# Editing a nanobody against a possible ferredoxin

The target is a possible ferredoxin from Prochlorococcus marinus, or perhaps one domain of it: MTTIRFIREGLDIQCKPGENLRELIIREKLQLYGLKGLLGNCNGAGQCSTCFVSIEGGNKNSLSPLTFVEEEKLKNRPENWRLACQTLIRSSALILTKPQSPPSNLDELKQISEYKKLPR

The starting binder is a 124-residue nanobody: QVQLQESGGGLVQAGGSLKLSCTASGLTSSIDALGWFRQIARKKREFVASIELDDGSTNYLDSVKGRFIISRDDAKNTLYLQMNSLKPEDTAVYYCAARDRRVVFFRSRTLHYWGQGTQVTVSS

Predicted complex (target, then binder):
């Protein structure tokens, strides 16, 4: 059993290893895109760099390795950012949607969320 | 369907004690926490205490730590709040609440399962 904790939304979503992170977010009707991405995204092709997420917790192997597309598009972004469309889930992780506009209380939310155990 | 019903409220003098009960019926396997909120008139519901059903870990509002004790009896499907050293500031309607496993936080804005409330009045 694999759980993705979406810290912005306050939701734990169960999924299976191998699922695409963008597809999970869209299926669960969470807000993946900011205004720019809503108006003109590439529907998961990785070319528009609009499906940003950040890894806020989990282990090094919770998500699939960076793709070549991600290495190109994320080279000037923080090391813990991913493109959701390029990301396969391997094990449980803590994810922030729209990390370009982080909640002002992100550190507080992360601390409080640790009170609820996240499966491995 | 999940139903929560509080009891045990009443009038008590400052420094006294009171024990609240919350009887739960229809709890599904998706419920992973229970707890208490309180509401002073015209204010938002305030978190008081919670207990995680899987490991029994507890969390308390700072102002009630050491005075209030949350507990449960699984055999009776009952949640308790032992309230000691009561102060007039503890006067409120106390609500029992439950969290669905999909919900990360135990907060009034995210919780969907509530009791009707029980009045606690602490006189000076």
């Amino acid at each position: 059993m694999t759980t993705i904790r979406f810290i912005r939304e306050g939701l734990d979503i169960q999924c299976k290893p191998g699922e695409n992170l963008r597809e999970l977010i869209i299926r669960e009707k969470l807000q993946l895109y900011g205004l720019k991405g809503l108006l003109g995204n590439c529907n998961g092709a990785g070319q528009c760099s609009t499906c940003f997420v950040s890894i806020e917790g989990g282990n090094k192997n919770s998500l699939s390795p960076l793709t070549f597309v991600e290495e190109e598009k994320l080279k000037n972004r923080p090391e813990n950012w991913r493109l959701a469309c390029q990301t396969l889930i391997r094990s449980s992780a803590l994810i922030l949607t729209k990390p370009q506009s982080p909640p002002s209380n992100l550190d507080e939310l992360k601390q409080i969320s640790e009170y609820k155990k996240l499966p491995r | 369907q999940v139903q929560l019903q509080e009891s045990g409220g009443g009038l008590v003098q400052a420094g006294g004690s009171l024990k609240l009960s919350c009887t739960a019926s229809g709890l599904t396997s998706s419920i992973d926490a229970l707890g208490w909120f309180r509401q002073i008139a015209r204010k938002k519901r305030e978190f008081v205490a919670s207990i995680e059903l899987d490991d029994g870990s507890t969390n308390y509002l700072d102002s009630v730590k050491g005075r209030f004790i949350i507990s449960r009896d699984d055999a009776k499907n009952t949640l308790y709040l032992q309230m000691n050293s009561l102060k007039p500031e503890d006067t409120a309607v106390y609500y029992c609440a439950a969290r669905d496993r999909r919900v990360v936080f135990f907060r009034s804005r995210t919780l969907h399962y509530w009791g009707q409330g029980t009045q606690v009045t602490v006189s000076s």

Numbering runs sequentially along each chain, not by an antibody scheme. The site on the target joins an early, strand-rich stretch, Arg5 to Gln14, with helix residues Glu28, Leu109, Ile112, Ser113 and Tyr115 and loop residues including Lys116 and Lys117. The nanobody meets it mostly through its third binding loop, CDR3, with help from CDR1 and CDR2.

All structures and binding outcomes here are computed, not measured.

## 1. Asn59 to Met, Arg99 to Asp, Arg102 to Lys

In the starting binder, Asn59 rests on target Tyr115, Arg99 lies against the similarly charged target Lys116, and Arg102 has a backbone hydrogen bond to target Asp12 and a salt bridge to target Glu28.

The mutant is predicted to bind far worse than the start. It has no reliable pose, so contacts cannot show which edit is responsible.

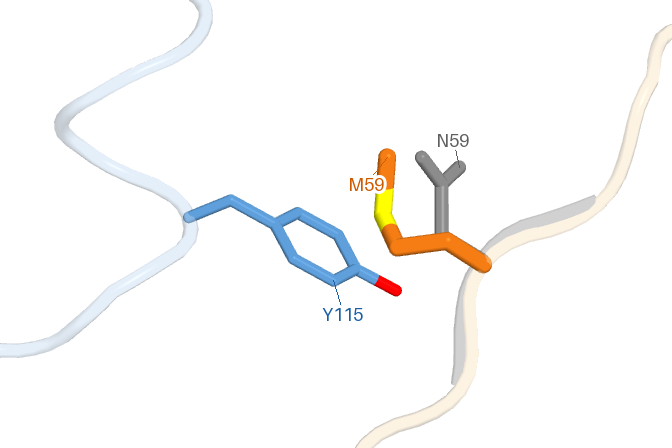
Asn59 to Met near target Tyr115, overlaid on the earlier pose, with the old side chain gray, the new one orange and the target blue. Here and below, any dashes link polar atoms that lie close in one sampled model; the discussion ignores those that don't recur across predictions.

## 2. Arg101 to Asp, Arg102 to Asp, Phe105 to Gly

Binder Arg101 hydrogen-bonds through its backbone to target Lys116, and Arg102 pairs with target Glu28. Phe105 nestles among target Ile7, Gly10, Leu109, Ile112 and Ser113.

This mutant is expected to bind far less tightly than the start. No trustworthy pose emerges, but losing the ring and putting an acid near target Glu28 are both plausible costs.

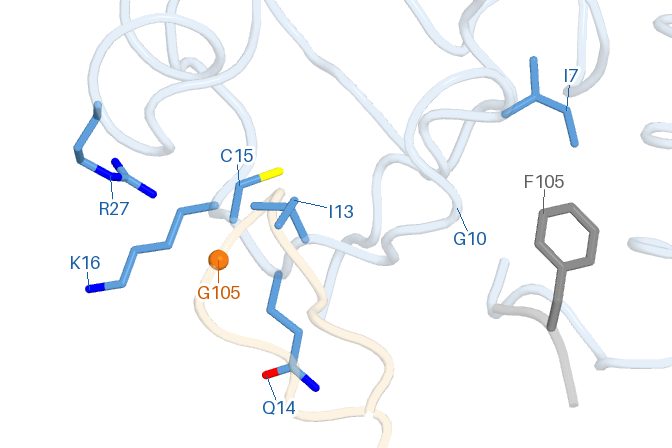
Phe105 to Gly, overlaid on the earlier pose, with target residues including Ile7, Gly10 and Ile13.

## 3. Asn59 to Tyr, Arg102 to Asn, Val104 to Thr

Binder Asn59 and Arg102 change again, now with Val104, which touches target Arg5, Gly10, Leu11 and Ser113 and pairs backbones with Gly10.

When these edits enter the starting design, predicted binding is greatly weakened and the pose becomes uncertain. All three mutants so far replace Arg102, which makes it a suspect, though none changes it alone.

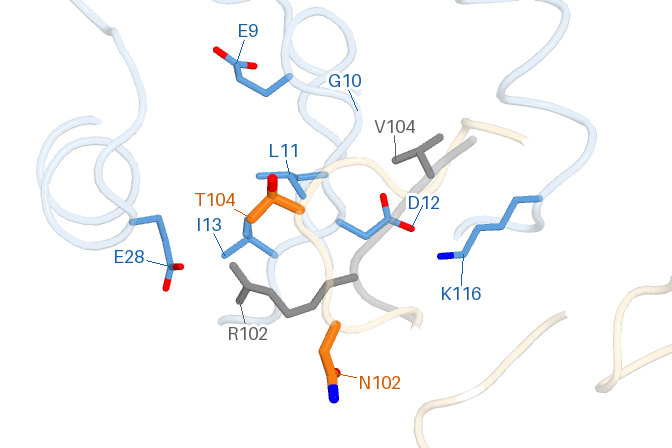
Val104 to Thr and Arg102 to Asn, overlaid on the earlier pose near target Gly10, Asp12 and Glu28.

## 4. Val103 to Arg, Phe105 to Tyr, Arg109 to Glu

The backbone of binder Val103 bonds to target Lys116, and Phe105 occupies the largely nonpolar patch around target Ile7 and Ile112. Binder Arg109 has no lasting contact.

In simulations, this mutant is predicted to bind more favorably than the start, and it becomes the best design so far. Tyr105 keeps most of the ring's packing and adds a hydrogen bond to the backbone of target Ile7. Arg103 retains its backbone bond and reaches target Leu11, while Glu109 finds no partner. Tyrosine plausibly suits a greasy patch with a polar backbone group nearby, but the edits share the credit.

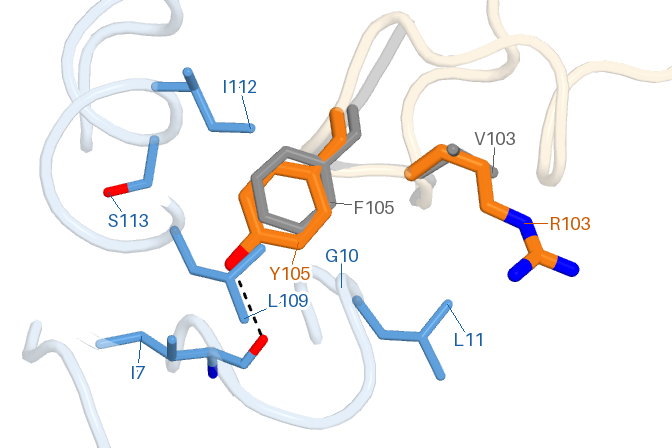
Phe105 to Tyr and Val103 to Arg, with target Ile7, Leu11, Leu109 and Ile112.

## 5. Asp55 to Asn

Asp55, in CDR2, only grazes target Lys117.

The Asn55 mutant is predicted to bind worse than the best design so far. Asparagine makes no steady contact. It is similar in size but neutral, so the likely loss is attraction to the lysine.

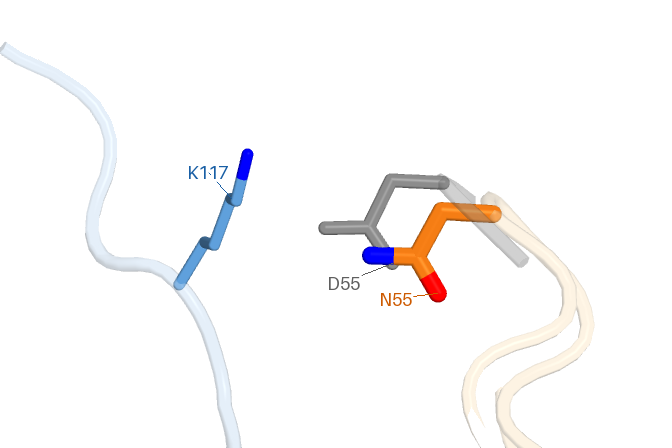
Asp55 to Asn beside target Lys117.

## 6. Thr110 to Asp

Thr110, in CDR3, has no persistent contact with the target.

The Asp110 mutant is computed to bind more tightly than the best design so far, and the edit is carried forward. Aspartate makes no steady contact either, so contacts do not explain the gain. Overall charge or loop shape might.

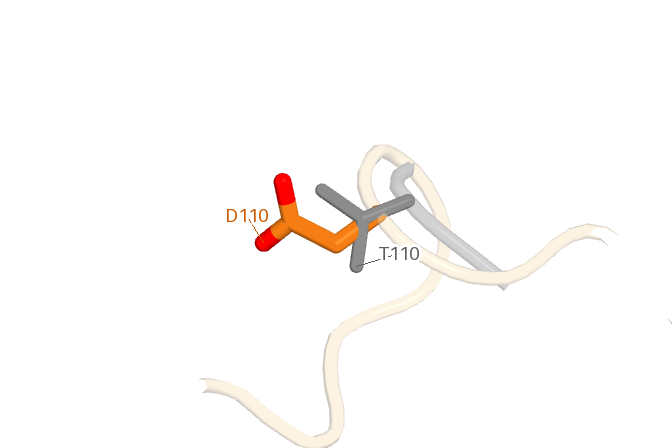
Thr110 to Asp, with no target residue close enough to draw.

## 7. Arg103 to Ile

Binder Arg103 leans on target Leu11 and bonds through its backbone to target Lys116.

When isoleucine is introduced, modelled binding is essentially unchanged, and Arg103 stays. Ile103 loses the Leu11 contact but keeps the hydrogen bond, suggesting that the backbone matters more here than the side chain.

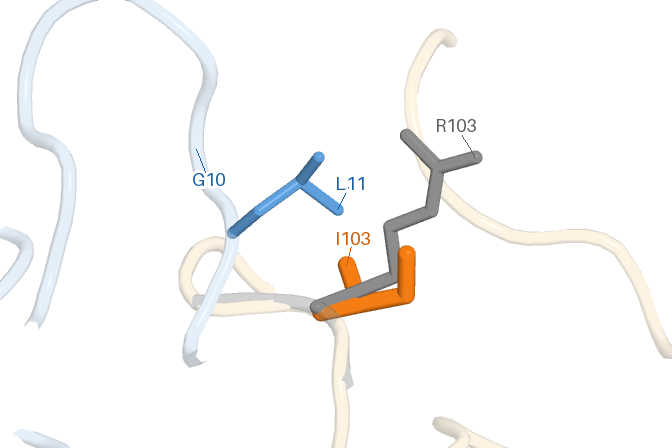
Arg103 to Ile near target Gly10 and Leu11.

## 8. Asp32 to Ser, Val104 to Thr, Tyr105 to Val

Asp32, in CDR1, forms a salt bridge with target Lys116. Binder Val104 lies along target Gly10 and Leu11, and Tyr105 covers the nonpolar patch.

In simulations, this mutant is predicted to bind far less favorably than the best design so far. Its placement is unreliable, but serine cannot form a salt bridge and valine lacks tyrosine's reach, so two anchors may go at once.

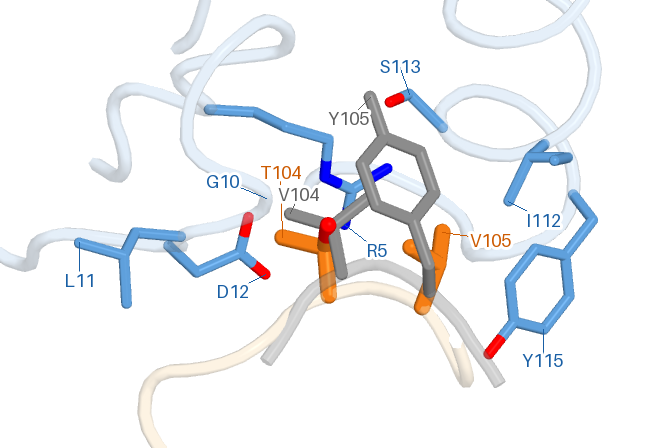
Val104 to Thr and Tyr105 to Val, with target Arg5, Gly10, Asp12 and Ile112.

## 9. Ser57 to Thr, Asn59 to Gly, Tyr105 to Gly

In CDR2, Ser57 brushes target Tyr115 and Asn59 sits against it. Binder Tyr105 spans target Ile7 and the helix bearing Ile112.

The mutant is predicted to bind far worse than the best design so far. Both CDR2 contacts disappear, and Gly105 only skims target Ile112. Binder Val104 leaves target Ser113 and, along with Arg107, settles against Ile112, apparently without making up for the lost packing.

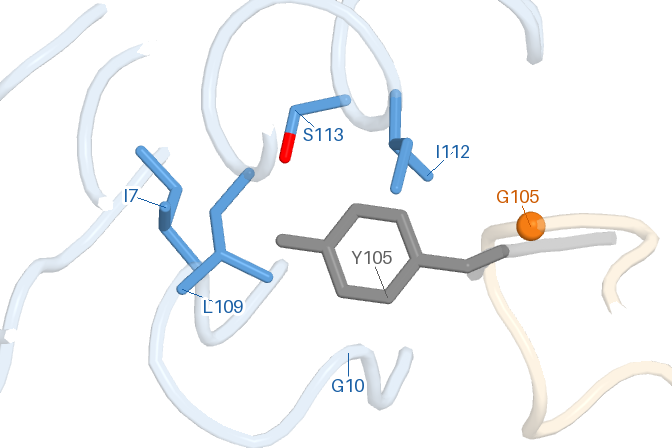
Tyr105 to Gly among target Ile7, Gly10, Leu109, Ile112 and Ser113.

## 10. Arg99 to Glu, Arg103 to Tyr, Tyr105 to Leu

Binder Arg99 and Arg103 both contact target Lys116, while Tyr105 bonds to target Ile7 from the nonpolar patch.

This mutant is expected to bind far less tightly than the best design so far, and it has no dependable pose. Glutamate near a lysine looks attractive, but any benefit may be swamped by the other edits, since leucine offers neither ring nor hydroxyl.

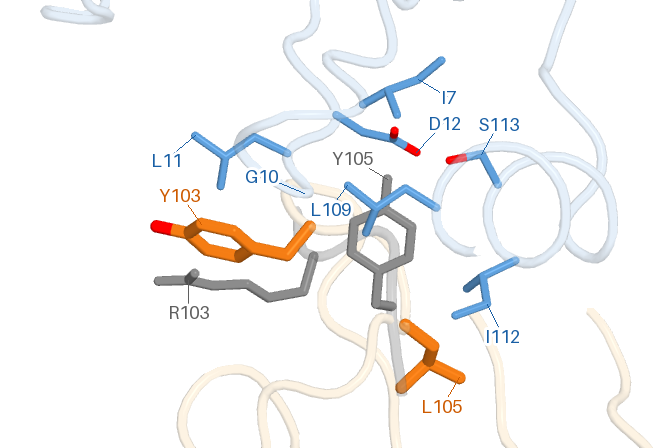
Arg103 to Tyr and Tyr105 to Leu, with target Ile7, Leu11, Leu109 and Ile112.

## 11. Asp32 to Thr, Glu52 to Asp, Val104 to Leu

Binder Asp32 pairs with target Lys116, Glu52 in CDR2 lightly touches target Tyr115 and Lys116, and Val104 lies on the target strand.

When these edits enter the best design so far, predicted binding falls sharply. Thr32 and Asp52 make no steady contact, and Leu104 loses target Leu11. Binder Arg101 and Arg103 lose their bonds to Lys116, and Asn59 leaves Tyr115. New CDR3 contacts with target Arg8, Glu9 and Leu11 seem a poor trade for that network.

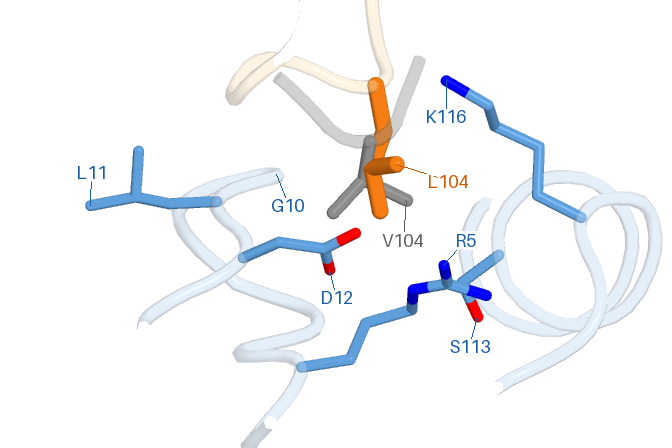
Val104 to Leu near target Arg5, Gly10, Leu11 and Ser113.

## 12. Asp32 to Tyr

Here binder Asp32, the salt-bridge partner of target Lys116, changes alone.

In simulations, the Tyr32 mutant is computed to bind far less favorably than the best design so far. Tyr32 finds no steady partner, and the same Arg101, Arg103 and Asn59 contacts vanish as in mutant 11, although Tyr105 gains contacts with target Ile7 and Ser113. These losses accompany both a small and a bulky replacement, suggesting that the acid holds the lysine in place for CDR3.

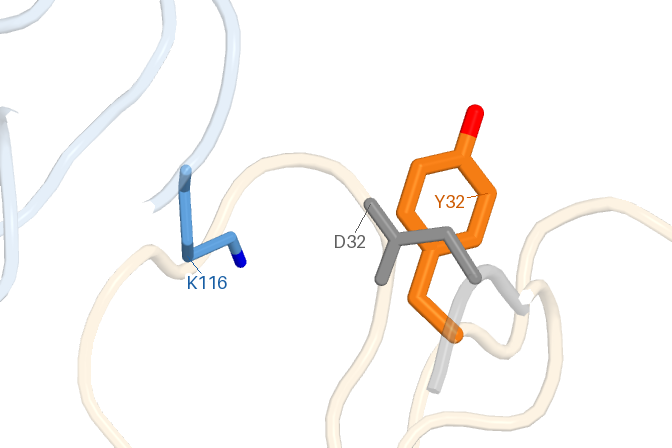
Asp32 to Tyr beside target Lys116.

## 13. Asn59 to Val, Val104 to Ser, His112 to Lys

Binder Asn59 touches target Tyr115, and Val104 touches target Arg5, Gly10, Leu11 and Ser113. His112, in CDR3, has no stable contact.

The mutant is predicted to bind better, becoming the best design so far. Ser104 gives up some packing but keeps the backbone pairing, and it adds hydrogen bonds to target Asp12 and the backbones of Gly10 and Leu11. Val59 still rests on Tyr115, and Lys112 has no partner. Binder Arg103 gains a bond to the backbone of target Glu9, and Arg107 meets target Ile112. A small hydroxyl probably suits the strand's polar groups, though serine's share is not isolated.

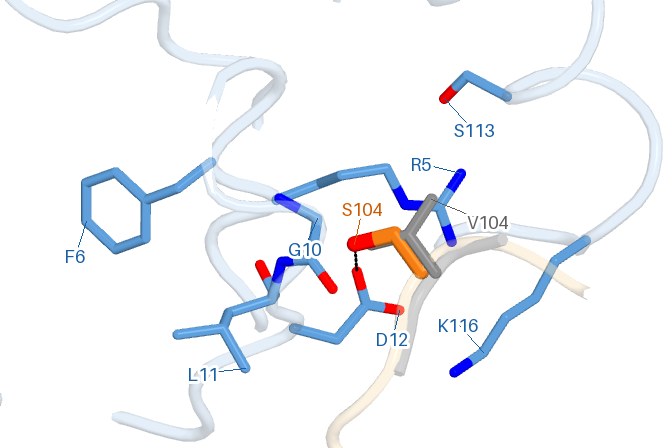
Val104 to Ser with target Arg5, Gly10, Leu11 and Asp12.

## 14. Ser57 to Leu, Arg99 to Ser, Arg107 to Lys

Binder Ser57 grazes target Tyr115, Arg99 flanks target Lys116, and Arg107 lies on target Ile112.

This mutant is computed to bind far less tightly than the best design so far, with no convincing pose. Every mutant replacing Arg99 has fared badly, so its packing may outweigh the charge repulsion, but each carries other edits too.

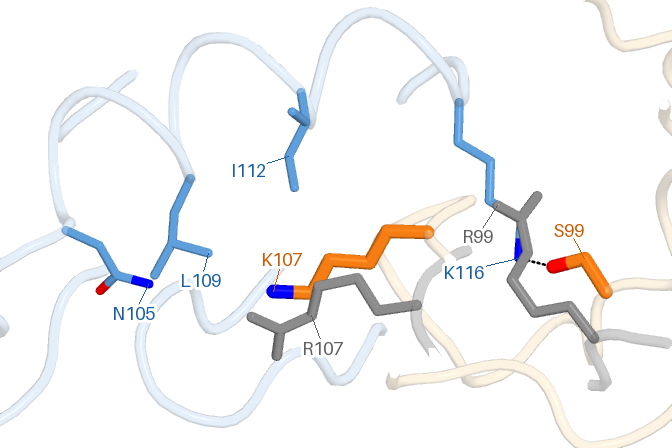
Arg107 to Lys and Arg99 to Ser, with target Asn105, Leu109, Ile112 and Lys116.

## 15. Arg107 to Trp

Binder Arg107, resting on target Ile112, now changes alone.

When tryptophan enters the best design so far, modelled binding is greatly weakened. Trp107 touches target Leu109 as well as Ile112, while binder Tyr105 loses target Ser113. The bulky ring may disturb the tyrosine, or the lost charge may matter, but the contacts hardly explain so large a drop.

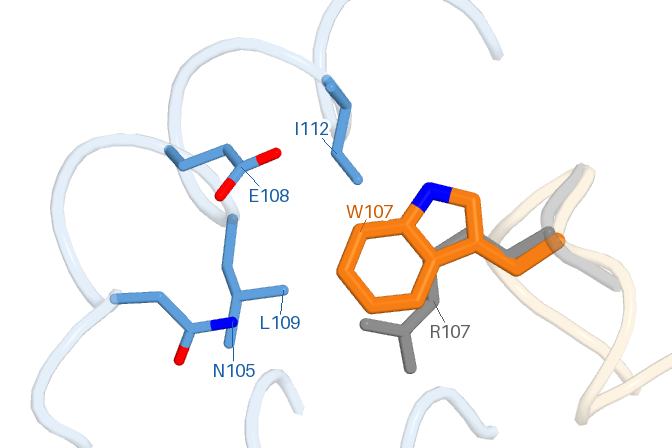
Arg107 to Trp near target Asn105, Glu108, Leu109 and Ile112.

## The final design

The overall best is mutant 13, predicted to bind far better than the start. It carries Asn59 to Val, Val103 to Arg, Val104 to Ser, Phe105 to Tyr, Arg109 to Glu, Thr110 to Asp and His112 to Lys. Its interface is confidently modelled and includes a salt bridge from binder Asp55 to target Lys117.

Final sequence: QVQLQESGGGLVQAGGSLKLSCTASGLTSSIDALGWFRQIARKKREFVASIELDDGSTVYLDSVKGRFIISRDDAKNTLYLQMNSLKPEDTAVYYCAARDRRRSYFRSEDLKYWGQGTQVTVSS

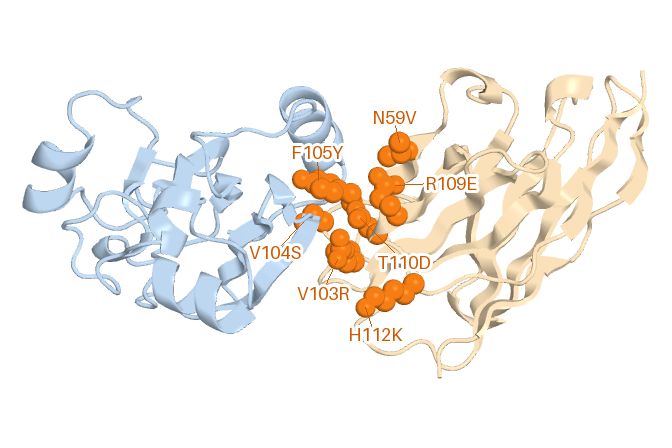
The final complex, with the target pale blue, the binder pale orange and side chains changed from the start as orange spheres.

## What this target wants

The predictions favor acids at binder positions 32 and 55, facing target Lys116 and Lys117, and single edits support both. Lys116 also bonds to the binder backbone at 101 and 103, where the latter accepts arginine or isoleucine.

They also favor an aromatic ring at 105 for the patch of target Ile7, Leu109 and Ile112, with tyrosine adding a hydrogen bond. Serine at 104 suits the target strand, arginine at 102 pairs with target Glu28, and valine or asparagine at 59 covers target Tyr115. These preferences come from combined edits and are less certain. Aspartate at 110 is predicted to help without steady contact.

The predictions argue against removing the acids at 32 and 55, shrinking the ring at 105 or putting tryptophan at 107. More tentatively, they discourage replacing Arg99 or Arg102, and using threonine or leucine at 104.